Edits to a minibinder against a Rhodococcus cupin domain

The target was the Cupin 2 conserved barrel domain-containing protein from Rhodococcus.

Target sequence: MSTIHLERAGTGRRLSVPDAVVTVLSSGEHTGDAYEVMLVEAPCGTPPPLHSEPWPKTYHLLRGRILVLLDGEGCELAAGDTLTIAAGTVNTFSVLTDDAVFLLVCSGTGMSGFFTDLDALGEQHLPEDALMSRFGQIATRYGIRFAEEVSP

Starting binder, 72 residues: MKLSEIKKLALKFPGEDREIIRSALSFAISAYFKEERREKGDKPSDVEEVIELIREMQRLHREFMEELEKKQ

Modelled complex:
């Protein structure tokens, strides 16, 4: 792990997912699978469903405003703000401006793996039942769980 | 996809694949609301509106899962 890796602006691996374009800036291959740094460009829109991941996440906002929802609570982030959530925290995010750009830092390689599989699934003209099933299989593979019950 | 079609598709999934069904339903419900709001030009910027949208998605998800359990 003595080798440095410099990623120039605009050169990272880009992944298209339903809610954003994700660019991998520092990958597990450069950090020994310890963590990854991704750039997220997201439009205003309907947030993803509330979910949890088995790894911690850090958001660092670069442009725009987002709301990070934590099971009925919200933390608004503006440029320069940083929010870290622990593994297993039920969360989603919503873009409050026309778009937003933020860094997403996650331990391990699971987050980029999930985004990679979603990118591969793509916006194809698959029958919708197949698309639903494939998404469910991918989420389960990475231990991503969706919250559907009221927490006590 | 219409909400009625999402519900029909979810009823076809076997009960032993519950986590896959749960995730698939979450995806489909979210995609439905994303498409409908996009078509109407709705851009929620109010925190309370976003929270209510999330609660509505959770309500529908719970309803669909309960119907699957009645088939057990």
């Amino acid at each position: 792990m003595s080798t440095i890796h410099l990623e120039r602006a605009g050169t990272g691996r880009r992944l298209s997912v339903p809610d954003a374009v994700v660019t991998v800036l520092s990958s597990g291959e450069h950090t020994g699978d310890a963590y990854e740094v991704m750039l997220v460009e997201a439009p205003c829109g309907t947030p993803p469903p509330l979910h949890s991941e088995p790894w911690p996440k850090t958001y660092h906002l670069l442009r725009g405003r987002i709301l990070v929802l934590l099971d009925g609570e919200g933390c608004e982030l503006a440029a320069g703000d940083t929010l870290t959530i622990a593994a297993g925290t039920v969360n989603t995010f919503s873009v409050l401006t026309d778009d937003a750009v933020f860094l997403l830092v996650c331990s391990g390689t699971g987050m980029s793996g999930f985004f990679t599989d979603l990118d591969a699934l793509g916006e194809q003209h698959l029958p919708e039942d197949a698309l639903m099933s494939r998404f469910g299989q991918i989420a389960t593979r990475y231990g991503i769980r969706f919250a559907e019950e009221v927490s006590p | 996809m219409k909400l009625s079609e999402i519900k029909k598709l979810a009823l076809k999934f076997p009960g032993e694949d519950r986590e896959i069904i749960r995730s698939a339903l979450s995806f489909a419900i979210s995609a439905y609301f994303k498409e409908e709001r996009r078509e109407k030009g709705d851009k929620p910027s109010d925190v309370e509106e976003v929270i209510e949208l999330i609660r509505e998605m959770q309500r529908l998800h719970r309803e669909f899962m309960e119907e699957l359990e009645k088939k057990q």

All structures and binding outcomes were computed predictions, not measurements.

For I51F, in the binder's third helix, the predicted binding verdict was unfavorable. I51 had packed against L69 on a target strand, and the variant could not be placed reliably. A rigid aromatic ring may have fitted poorly there.

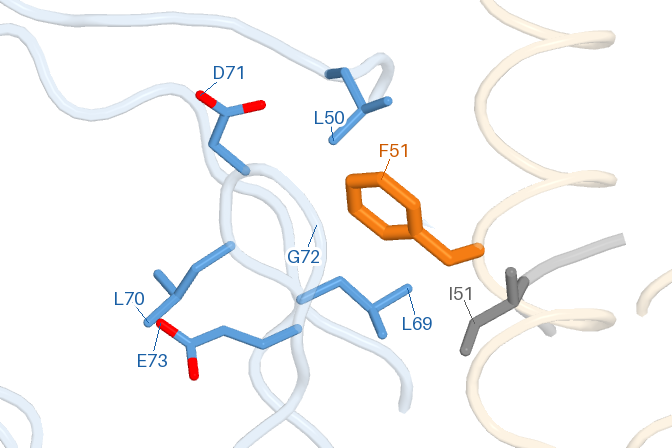
I51F near target L69, with the old side chain gray, the new one orange and target residues blue. Dashes in these pictures mark polar contacts in a single prediction; the text counts only contacts that most of the models share.

With K34T+P44L, the binder was expected to bind far worse, and its pose was uncertain. K34, in the second helix, had formed a salt bridge with target D19 and a hydrogen bond to the target P18 backbone. Binder loop residue P44 had only grazed the target. Threonine is short and uncharged, so losing the salt bridge was a plausible cause, although neither edit was tested alone.

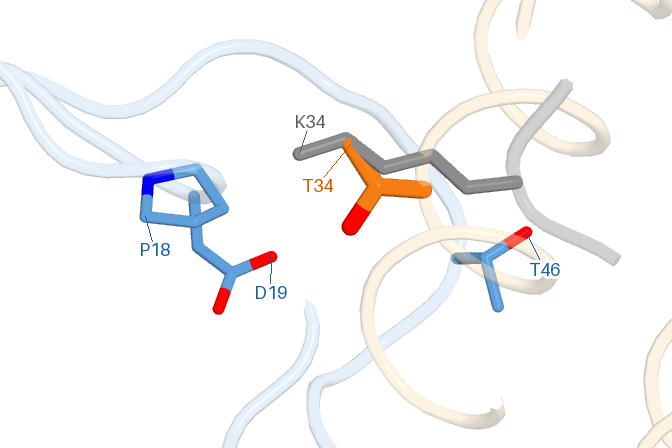
K34T, overlaid on the earlier pose, beside target P18, D19 and T46.

In silico, affinity declined with A24W+R37M, and no dependable pose emerged. Both sites lay in the second helix, where A24 had rested against target M132 and R37 had brushed target T46. Tryptophan may have been too bulky, but R37M could also have contributed.

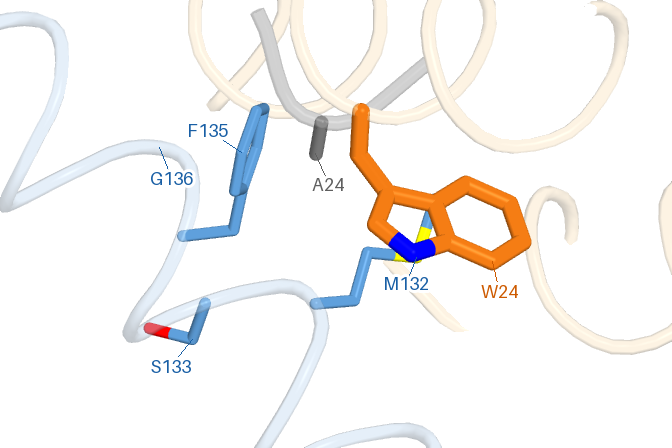
A24W beside target M132, S133, F135 and G136.

For R62M, in the third helix, the predicted verdict was strongly unfavorable, with no reliable placement. R62 had made only marginal contact with target E148, too little to explain the result. Its positive charge may have mattered near the acidic target pair E148 and E149.

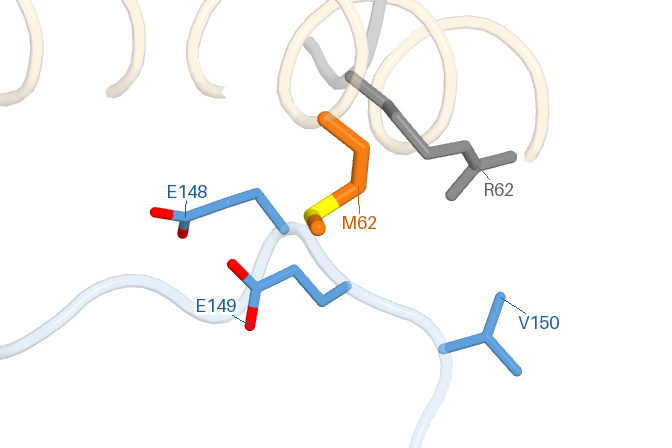
R62M, overlaid on the earlier pose, near target E148, E149 and V150.

With S23Y, the binder was expected to bind worse, and the modelled complex was uncertain. S23, in the second helix, had packed against target G136 and F146. Glycine lets a neighboring helix approach closely, which probably left little room for tyrosine.

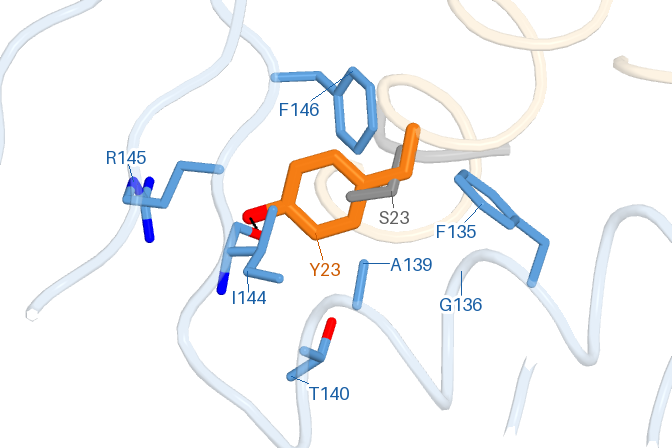
S23Y near target G136, A139 and F146.

In silico, I20T improved affinity over the working design. T20, in the second helix, kept isoleucine's packing on target G136 and Q137 and added hydrogen bonding to target T140, including a backbone bond. Binder E16 also gained a hydrogen bond to target Q137. A small hydroxyl-bearing side chain apparently suited this polar stretch of target helix, and the edit was kept.

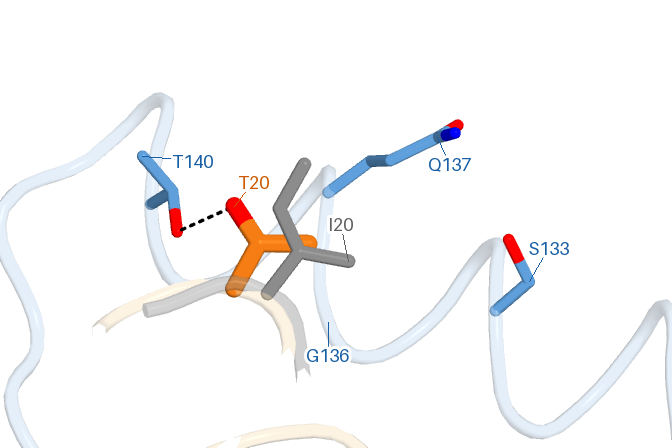
I20T beside target G136, Q137 and T140.

The predicted verdict on F27V was unfavorable. F27, in the second helix, had packed against L131, M132 and F135, a hydrophobic patch on the target helix. Valine lost L131 and probably filled the site less well, despite a new salt bridge elsewhere between binder K12 and target D129.

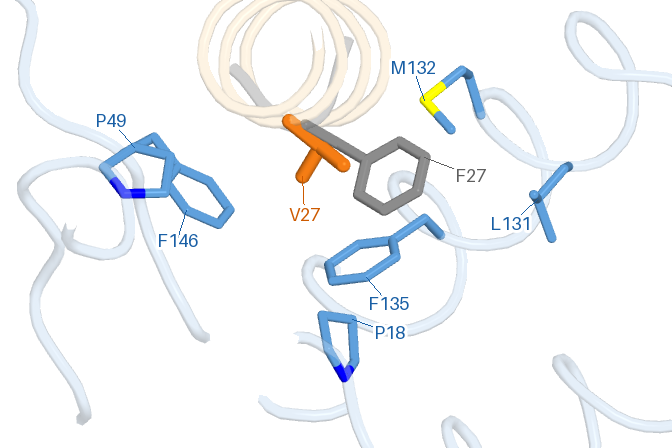
F27V facing target L131, M132 and F135.

With F27L+V50L, binding was expected to weaken, and the pose was unresolved. V50, in the third helix, had packed on target strand residues L67 and S94. Leucine may have crowded that site or poorly replaced the ring at binder position 27; the effects could not be separated.

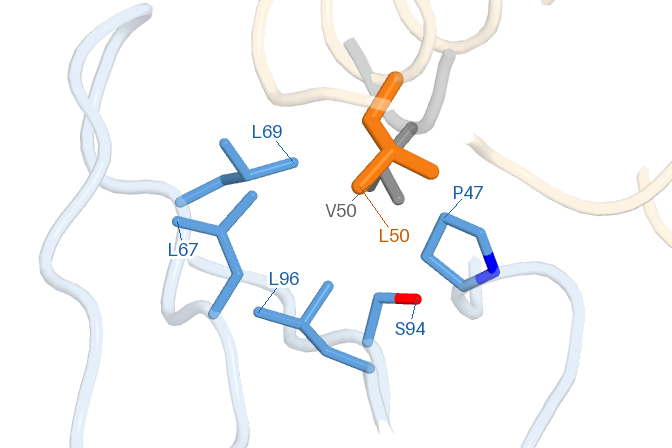
V50L near target L67, S94 and L96.

In silico, the affinity of F27M was on par with the working design, and it was not adopted. Like valine, methionine retained target M132 and F135 but lost L131, so that contact alone could not explain the outcomes. Its longer, flexible side chain may have filled the space better.

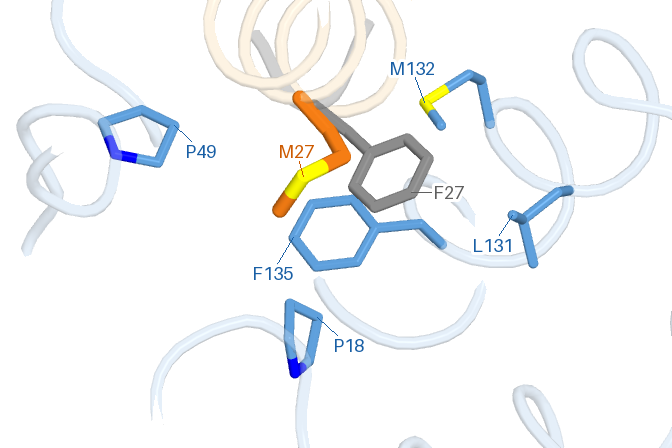
F27M facing target L131, M132 and F135.

For S26A, in the second helix, the predicted verdict was favorable. Alanine packed on target P49 and F146 just as serine had, so no new contact accounted for the gain. Removing a hydroxyl from nonpolar surroundings, along with alanine's preference for helices, may have helped. The edit was carried forward.

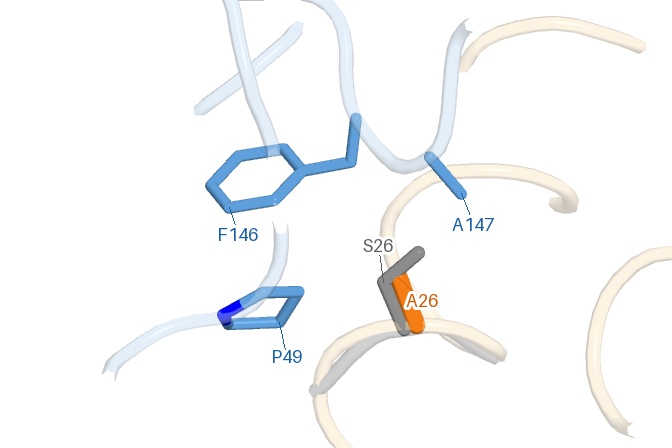
S26A beside target P49 and F146.

With S23A+S30R, the binder was expected to bind better. In the second helix, A23 packed on target G136 and F146, whereas serine in the working design touched only F146. R30 kept serine's contact with target P49 and added a salt bridge to target D19 and hydrogen bonds to the backbone of target T46 and P47. Arginine's reach and charge seemed well suited to these loops, although its contribution was not isolated. Both edits were kept.

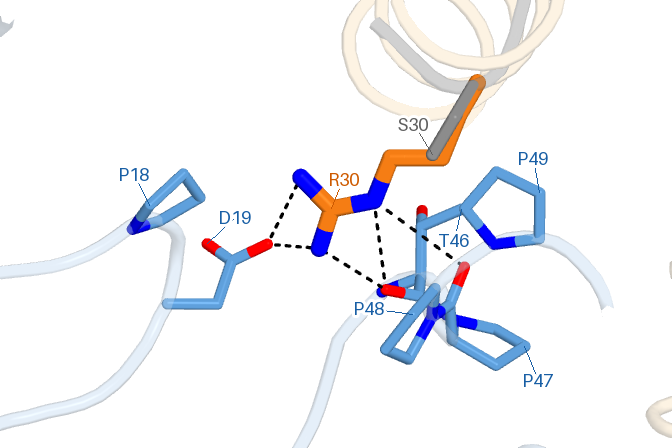
S30R among target D19, T46, P47 and P49.

In silico, L9T+I51R improved affinity, and both edits entered the working design. In the first helix, T9 touched target D129 and M132, where leucine had by then touched only D129. R51 packed on target L69 as isoleucine had, perhaps through a flexible stem that phenylalanine lacks. Binder M1 also gained a backbone hydrogen bond to target E128. These modest changes did not establish which edit helped.

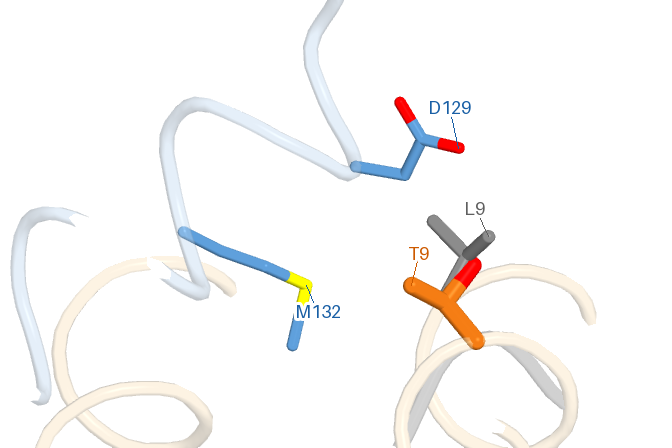
L9T beside target D129 and M132.

The predicted verdict on A24V+A26P was unfavorable. V24 added target S133 to its contact with M132, and P26 added target A147 to P49 and F146. However, binder M1 lost target E128, and binder T9 lost target D129. Proline may have distorted the second helix, or valine may have shifted it away from a close fit.

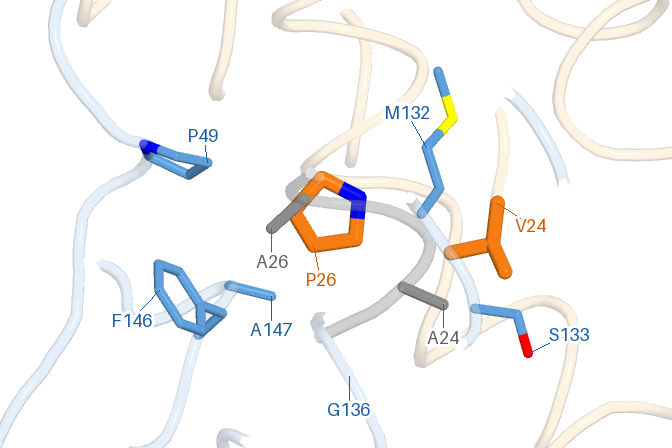
A24V+A26P near target P49, M132, S133, F146 and A147.

With V47P, the binder was expected to bind about equally well, and the edit was not kept. Binder V47 had packed on target E76 and L96, while proline retained only L96. The site lay near the start of the third helix, where proline is generally easier to accommodate.

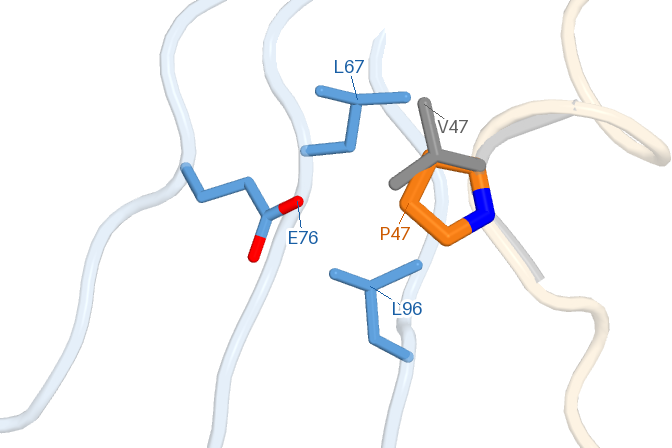
V47P near target L67, E76 and L96.

In silico, E5F+R22S left affinity about level, and neither edit was adopted. In the first helix, E5 had lacked a steady contact, whereas F5 packed on target E128 and D129, acidic partners that offer a ring little. In the second helix, S22 replaced arginine's salt bridge to target E148 with a hydrogen bond.

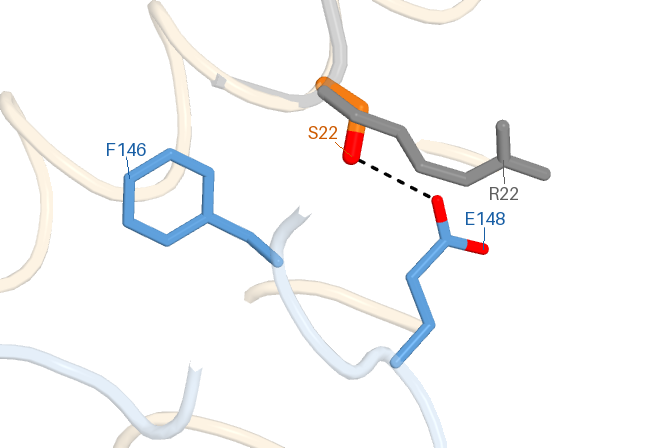
R22S, from E5F+R22S, near target F146 and E148.

For R22S alone, the predicted verdict was neutral, and the working design was unchanged. Serine again hydrogen-bonded to target E148, while binder R55 and Q58 gained contacts with target V150 and E149, respectively. The salt bridge therefore seemed replaceable, and E5F appeared to have added little in the paired variant.

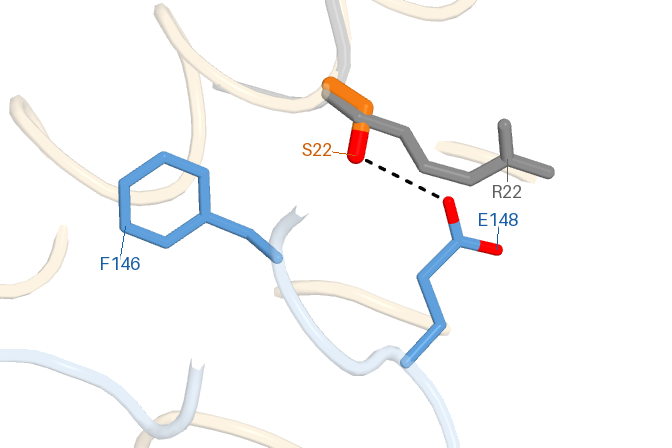
R22S alone, near target F146 and E148.

The best design carried L9T+I20T+S23A+S26A+S30R+I51R. It was predicted to bind far better than the starting binder, with a confidently modelled interface.

Final sequence: MKLSEIKKTALKFPGEDRETIRAALAFAIRAYFKEERREKGDKPSDVEEVRELIREMQRLHREFMEELEKKQ

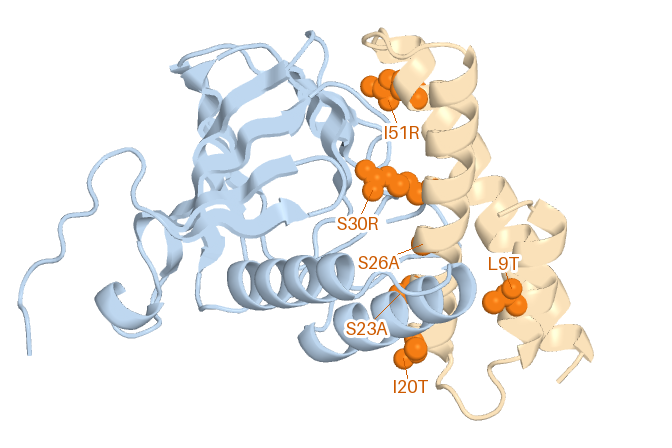
The final complex, with the target pale blue, the binder pale orange and side chains that differ from the start as orange spheres.

Overall, the predictions favored a closely fitting second helix. Binder position 27 suited phenylalanine or methionine against target M132 and F135, with small residues at binder positions 23, 24 and 26 facing target G136, M132, P49 and F146. Threonine at binder position 20 supplied hydrogen bonding to target T140. Long, positively charged side chains were favored at binder positions 30 and 34, near target D19, and at 62, near target E148, although only position 62 was tested singly. In the third helix, V50, R51 and I54 covered target strand residues including L67 and L69, while T9 in the first helix met target D129 and M132.

The predictions argued against aromatic residues at binder positions 23 and 51, valine at 27 and methionine at 62. Evidence against enlarging binder positions 24 or 50, placing proline at 26 or shortening K34 came only from paired edits. Binder positions 22 and 47 tolerated the substitutions tried, and additional contacts did not by themselves ensure better predicted binding.